A lysine sits amid acidic residues and hydrophobic patches on the helical face of the target, a four-helix bundle copper-binding protein from Algoriphagus. The binder is an antibody Fv, numbered sequentially along each chain. All structures and outcomes here are computed, and none is measured.

Target: MNTVNKITSSLIESCELCIDACVRCIDSCKGKPGMADCIKYCERCVDSCKDCIAANESSSLDRAVAMQHCVDACYNCAKECEKHEHDACIKCAEACRACIAECEMMLA

Starting design: VH: EVQLVESGGGLVQPGGSLRLSCAASGFTVSDYSMHWVRQAPGKGLEWVASISLRLGYTYYADSVKGRFTISADTSKNTAYLQMNSLRAEDTAVYYCARDNIGEVKSALDYWGQGTLVTVSS VL: DIQMTQSPSSLSASVGDRVTITCRASQSIRKFLAWYQQKPGKAPKLLIYSASSLQSGVPSRFSGSRSGTDFTLTISSLQPEDFATYYCQQNLGKLQTFGQGTKVEIK

That lysine, target Lys50, initially meets heavy Ser106 and light Phe32 and Asn91. Around it, basic binder side chains pair with the target's acids.

## Heavy V104I and K105Y

With heavy V104I and K105Y, predicted affinity for the target increases greatly. In CDR-H3, Ile104 gives up the valine's contact with target Val23. Tyr105, replacing a lysine with no steady partner, lies against target Ile19 and Val23 and hydrogen-bonds to Asp20, while light Lys31 gains contact with target Glu16. A ring tipped with a hydroxyl plausibly suits this hydrophobic patch with an acidic edge, though the mutations are not tested apart. Both carry forward.

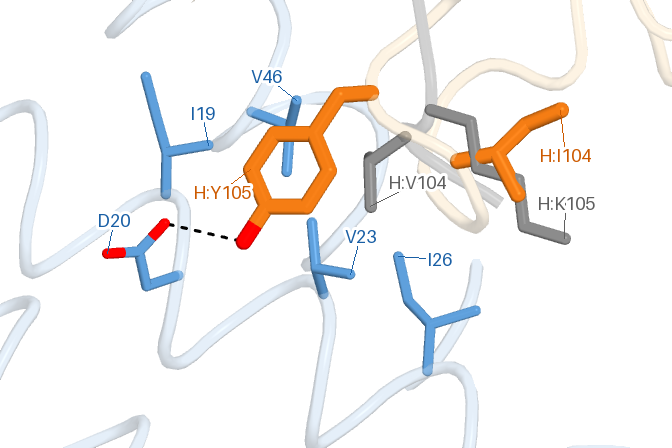
Heavy K105Y and V104I near target Ile19, Asp20 and Val23, with old side chains gray, new ones orange and target residues blue. These views use one predicted model apiece and draw its polar contacts as dashes; only those that persist from model to model count as bonds in the text.

## Light L92V and G93Q

The predicted affinity of the light L92V, G93Q variant comes out far behind the running best. In CDR-L3, Leu92 rests on target Ile53 and Ala54, and Gly93 grazes Ala54. The variant cannot be placed reliably; valine may fall short, or glutamine may crowd the loop. Neither is kept.

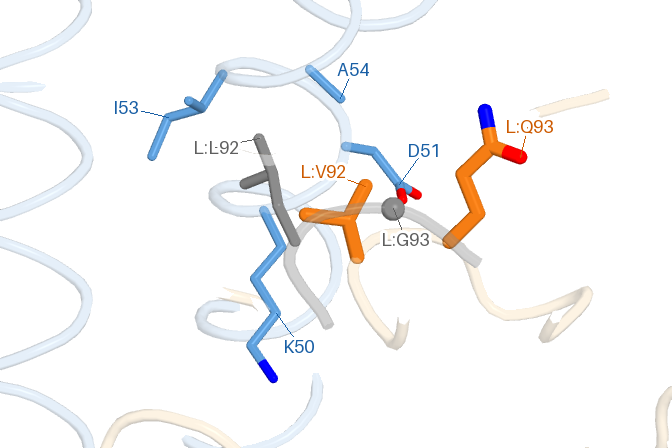
Light L92V and G93Q near target Ile53 and Ala54.

## Light F32M and N91T

For light F32M with N91T, the computed binding outlook is strongly negative. Phe32 in CDR-L1 lies against target Ile19 and Lys50, and Asn91 in CDR-L3 makes a backbone hydrogen bond with Lys50. No dependable pose emerges, perhaps because both mutations disturb the lysine's surroundings. The running best stands.

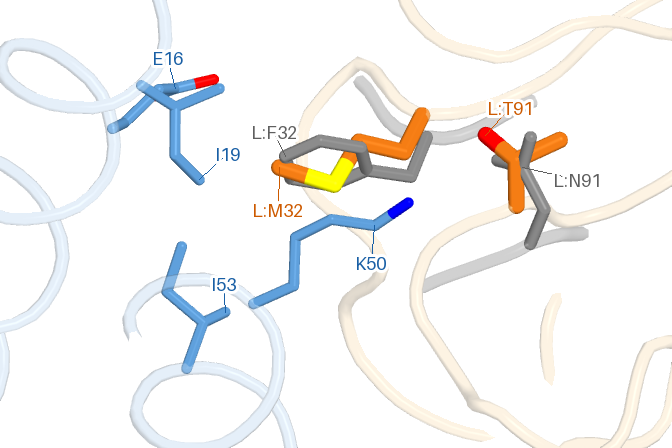
Light F32M and N91T near target Ile19 and Lys50.

## Heavy R54L and light F32D

With heavy R54L and light F32D in place, the binder is predicted to underperform the running best badly. Leucine cannot make the salt bridge from CDR-H2 Arg54 to target Glu43, and aspartate replaces the ring beside Lys50 with a negative charge on an already acidic face. Either could explain why the pose becomes uncertain. Both are dropped.

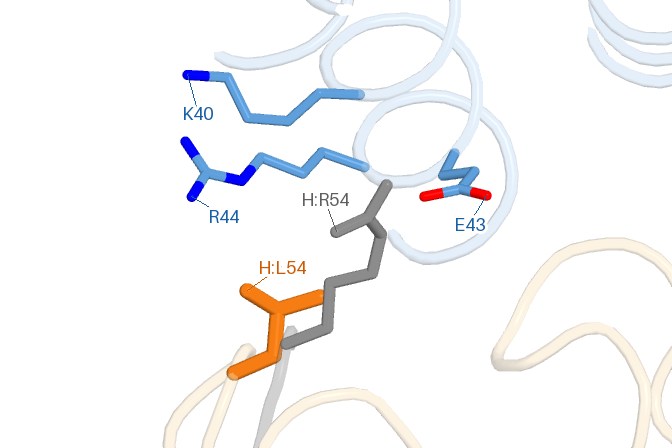
Heavy R54L near target Lys40, Glu43 and Arg44.

## Heavy Y105G and light R30K

The predicted binding verdict on heavy Y105G with light R30K is much worsened. Glycine loses target Ile19, Asp20 and Val23 and only brushes Lys50, while light Lys31 slips off target Glu16. In CDR-L1, Lys30 keeps the arginine's contacts with target Ile12 and Glu16 and adds a salt bridge to Glu57, so the missing tyrosine is the likelier cause. Neither carries forward.

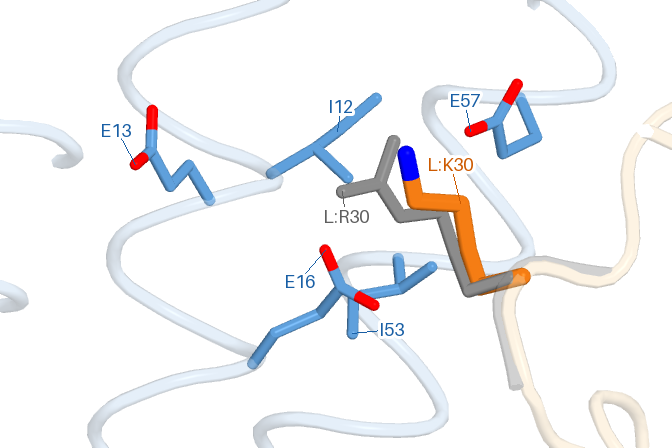
Light R30K near target Ile12, Glu16 and Glu57.

## Heavy L55I and Y105F

With heavy L55I and Y105F, affinity will probably decrease sharply. In CDR-H2, Ile55 keeps the leucine's contact with target Arg44 but trades Asp47 for Glu43. Phe105 still covers target Ile19 and Val23, yet touches Asp20 without a hydrogen bond, and heavy Glu103 loses target Lys30. The hydroxyl may matter, though the isoleucine could share the blame. Both are discarded.

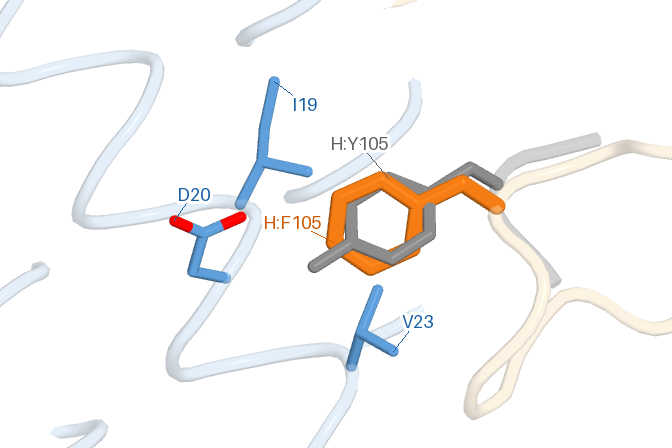
Heavy Y105F near target Ile19, Asp20 and Val23.

## Heavy I101Y and light F32D

In predicted affinity, the heavy I101Y, light F32D variant trails the running best by a wide margin. Ile101 in CDR-H3 sits against target Glu43, where tyrosine may be too bulky. The variant has no trustworthy pose, but neither did the earlier one containing F32D, so this says little about tyrosine itself. The running best is unchanged.

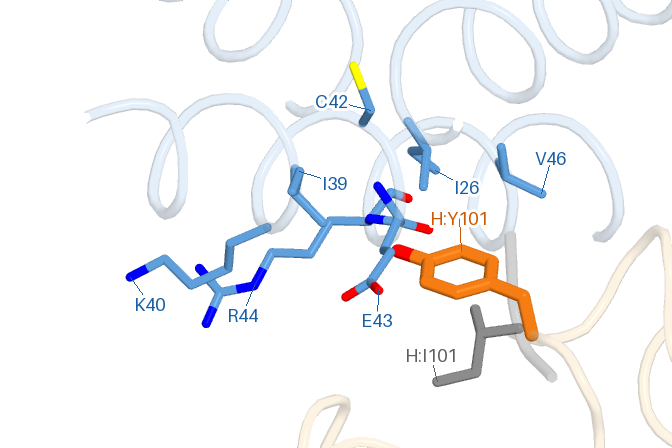
Heavy I101Y, laid onto the earlier design's pose, near target Glu43 and Val46.

## Heavy S106G and light G93S

For heavy S106G with light G93S, the computed binding outlook is positive. Gly106 in CDR-H3 gives up the serine's hydrogen bond to target Lys50 and only skims it, while Ser93 loses the glycine's faint touch on target Ala54. The contacts do not explain the gain; a more comfortable loop shape is one possibility. Both mutations join the running best.

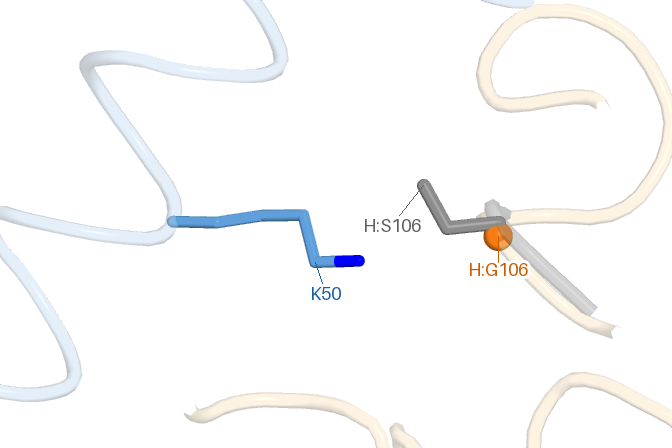
Heavy S106G beside target Lys50.

## Heavy Y105H and light K31N

Carrying heavy Y105H and light K31N, the binder is expected to underperform the running best. His105 makes a backbone hydrogen bond with target Lys50 but leaves Ile19, Asp20 and Val23. Neutral Asn31 in CDR-L1 loses the lysine's contact with target Glu16 and its salt bridge to Asp20, and heavy Glu103 parts from target Lys30. Taking both partners from Asp20 is plausibly costly. Neither mutation stays.

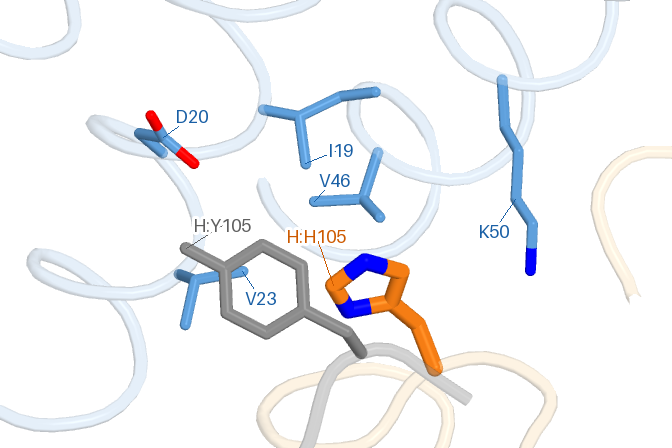
Heavy Y105H near target Ile19, Asp20, Val23 and Lys50.

## Heavy I104S and light N91D

With heavy I104S and light N91D, the modelled verdict is far weaker binding. Ile104 has no steady target contact to lose, whereas Asn91 has its backbone hydrogen bond with target Lys50. Aspartate might seem a natural partner for lysine, but target Asp47 and Asp51 could repel it. With no reliable pose, that remains a guess. Both are set aside.

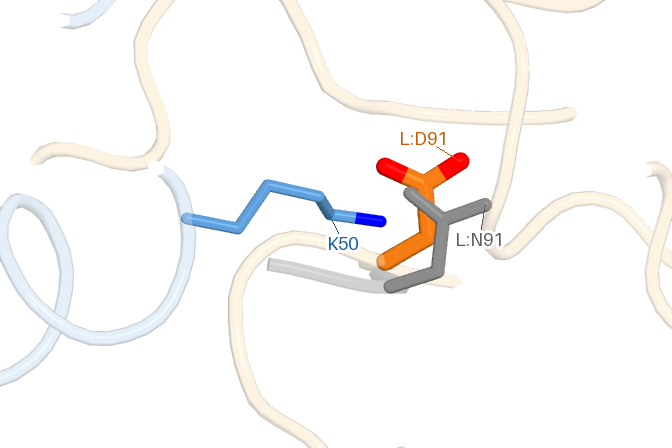
Light N91D, laid onto the earlier design's pose, beside target Lys50.

## Heavy L55T and light R30G

Given heavy L55T and light R30G, predicted affinity falls steeply. Threonine offers less surface than the leucine lying along target Arg44 and Asp47, and glycine removes the arginine that meets target Ile12 and pairs with Glu16. The variant settles into no convincing pose, perhaps because both ends of the interface are trimmed. Neither is retained.

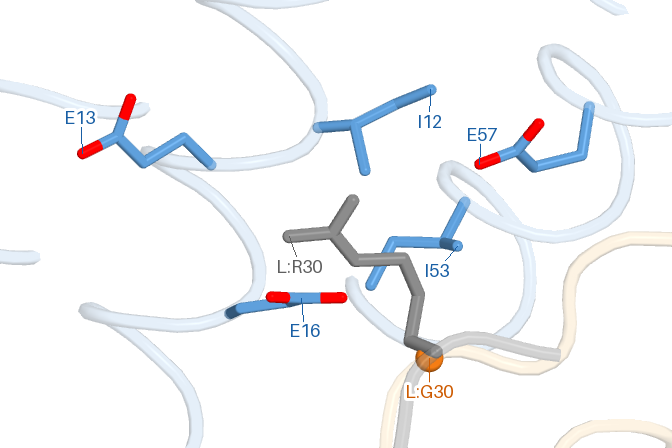
Light R30G near target Ile12, Glu16 and Glu57.

## Heavy G102L and I104R

The predicted affinity of the heavy G102L, I104R variant comes out ahead of the running best. Where CDR-H3 Gly102 only grazes target Val23 and Ile26, leucine nestles against Ile26, Cys42, Glu43 and Val46. Heavy Leu55 gains target Glu43 and heavy Ile101 gains Asp47, though heavy Glu103 loses Lys30. Arg104, like the isoleucine, has no steady partner, so filling a largely hydrophobic hollow is the likelier explanation. Both carry forward.

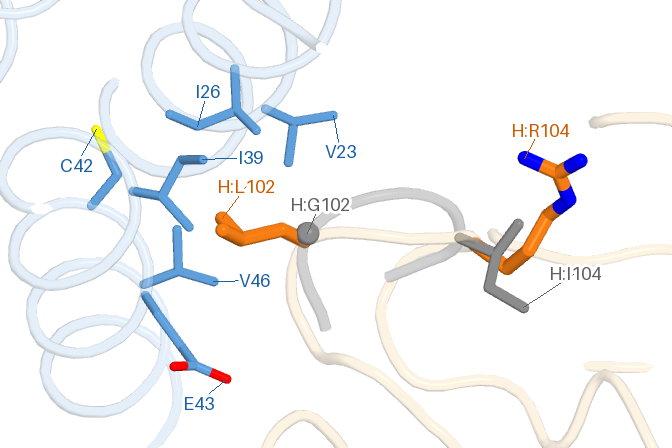
Heavy G102L and I104R near target Ile26, Cys42, Glu43 and Val46.

## Heavy Y105F and light F32N

The computed binding outlook for heavy Y105F with light F32N is decidedly negative. Phe105 keeps the backbone hydrogen bond that Tyr105 now makes with target Lys50, but loses Ile19, Asp20 and Val23. Asn32 scarcely reaches Lys50, which the ring lay against. Light Gln27 and Leu92 gain target Ser58 and Glu57, respectively, while heavy Ile101 loses Glu43, heavy Leu102 loses Cys42 and light Lys31 loses its Asp20 salt bridge. The binder seems to shift. Both mutations are dropped.

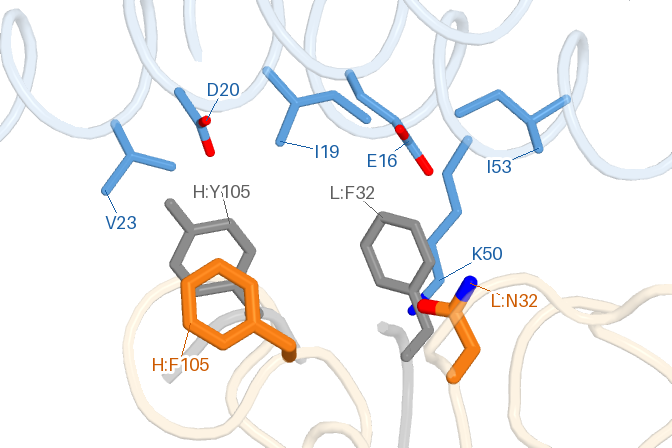
Heavy Y105F and light F32N near target Ile19, Asp20, Val23 and Lys50.

## Heavy L55K and I101V

With heavy L55K and I101V in place, the modelled binder falls short of the running best. Lys55 forms salt bridges with target Glu43 and Asp47 but loses Arg44. The shorter Val101 keeps Glu43 and Val46 while losing Asp47 and Lys50, although light Leu92 now reaches Lys50. Exposed salt bridges may not repay lost packing. Neither is kept.

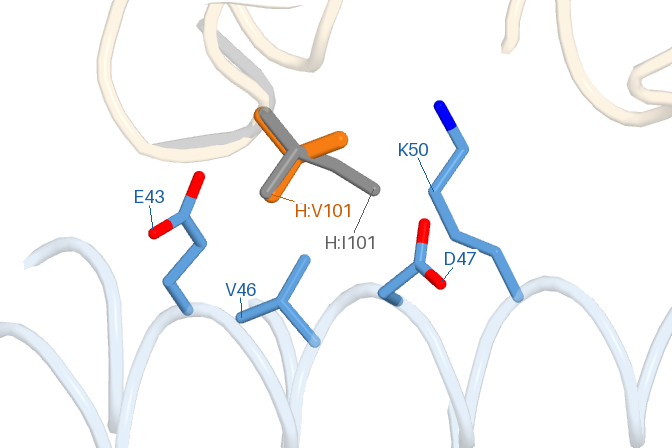
Heavy I101V near target Glu43, Val46, Asp47 and Lys50.

## Heavy D109A and light N91S

For heavy D109A with light N91S, the predicted binding verdict is worsened. Position 109 in CDR-H3 has no steady target contact before or after, and Ser91 preserves the backbone hydrogen bond with target Lys50. The contacts offer no explanation, though either original side chain might support its loop. The running best stands.

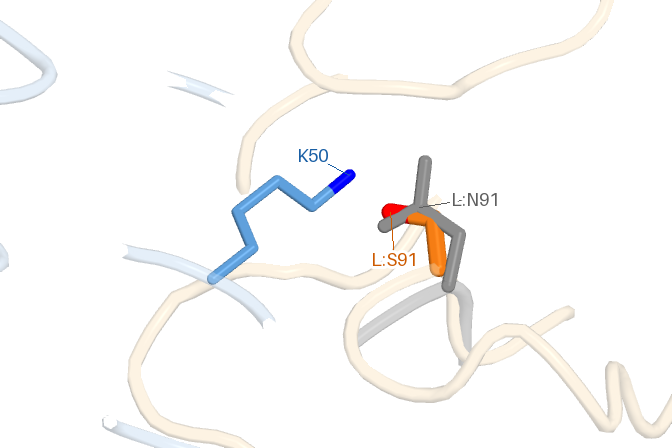
Light N91S beside target Lys50.

## Heavy L55Y and light F32V

With heavy L55Y and light F32V, affinity is expected to decrease greatly. Tyrosine may not fit where leucine meets target Glu43, Arg44 and Asp47, and valine lacks the broad face that phenylalanine presents to Lys50. The pose is too uncertain to separate these possibilities. Both are discarded.

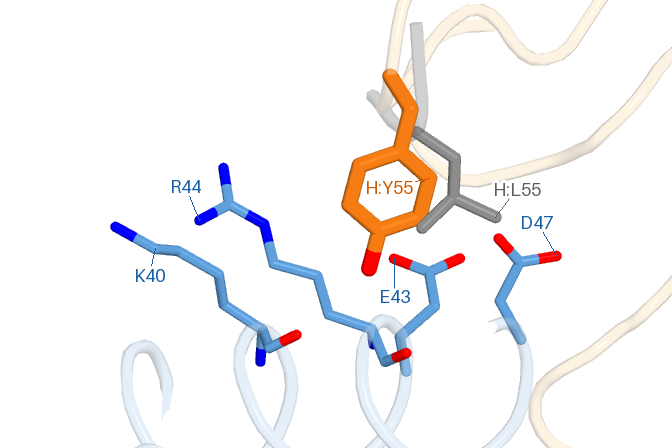
Heavy L55Y, laid onto the earlier design's pose, near target Glu43, Arg44 and Asp47.

## What this target wants

The overall best is the variant that introduces heavy G102L and I104R. Relative to the start, it carries heavy G102L, V104R, K105Y and S106G and light G93S, and it is predicted to bind far better, with a confidently modelled interface.

Final design: VH: EVQLVESGGGLVQPGGSLRLSCAASGFTVSDYSMHWVRQAPGKGLEWVASISLRLGYTYYADSVKGRFTISADTSKNTAYLQMNSLRAEDTAVYYCARDNILERYGALDYWGQGTLVTVSS VL: DIQMTQSPSSLSASVGDRVTITCRASQSIRKFLAWYQQKPGKAPKLLIYSASSLQSGVPSRFSGSRSGTDFTLTISSLQPEDFATYYCQQNLSKLQTFGQGTKVEIK

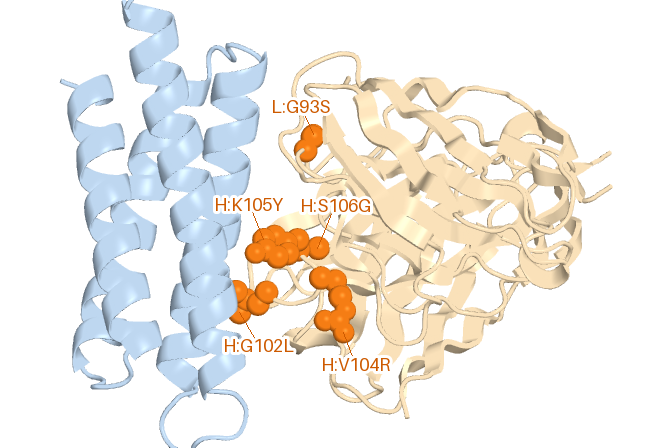
The whole final complex, with the target pale blue, the binder pale orange and side chains that differ from the start as orange spheres.

Because mutations come in pairs, individual preferences are inferences. The predictions favor a hydrophobic core: heavy Leu102 against target Ile26, Cys42 and Val46, heavy Ile101 and Leu55 along Glu43 and Asp47, and light Leu92 on Ile53 and Ala54. Heavy Tyr105 offers a ring for target Ile19 and Val23 and a hydroxyl for Asp20. Beside target Lys50, the models prefer aromatic light Phe32 and neutral light Asn91.

Around this core they favor positive charges, with heavy Arg54 meeting target Glu43, light Arg30 meeting Glu16 and Glu57, light Lys31 meeting Asp20, and light Lys94 meeting Asp47 and Asp51. They argue against replacing either aromatic residue, shortening the hydrophobic side chains, trading packing for extra salt bridges, or placing aspartate beside target Lys50.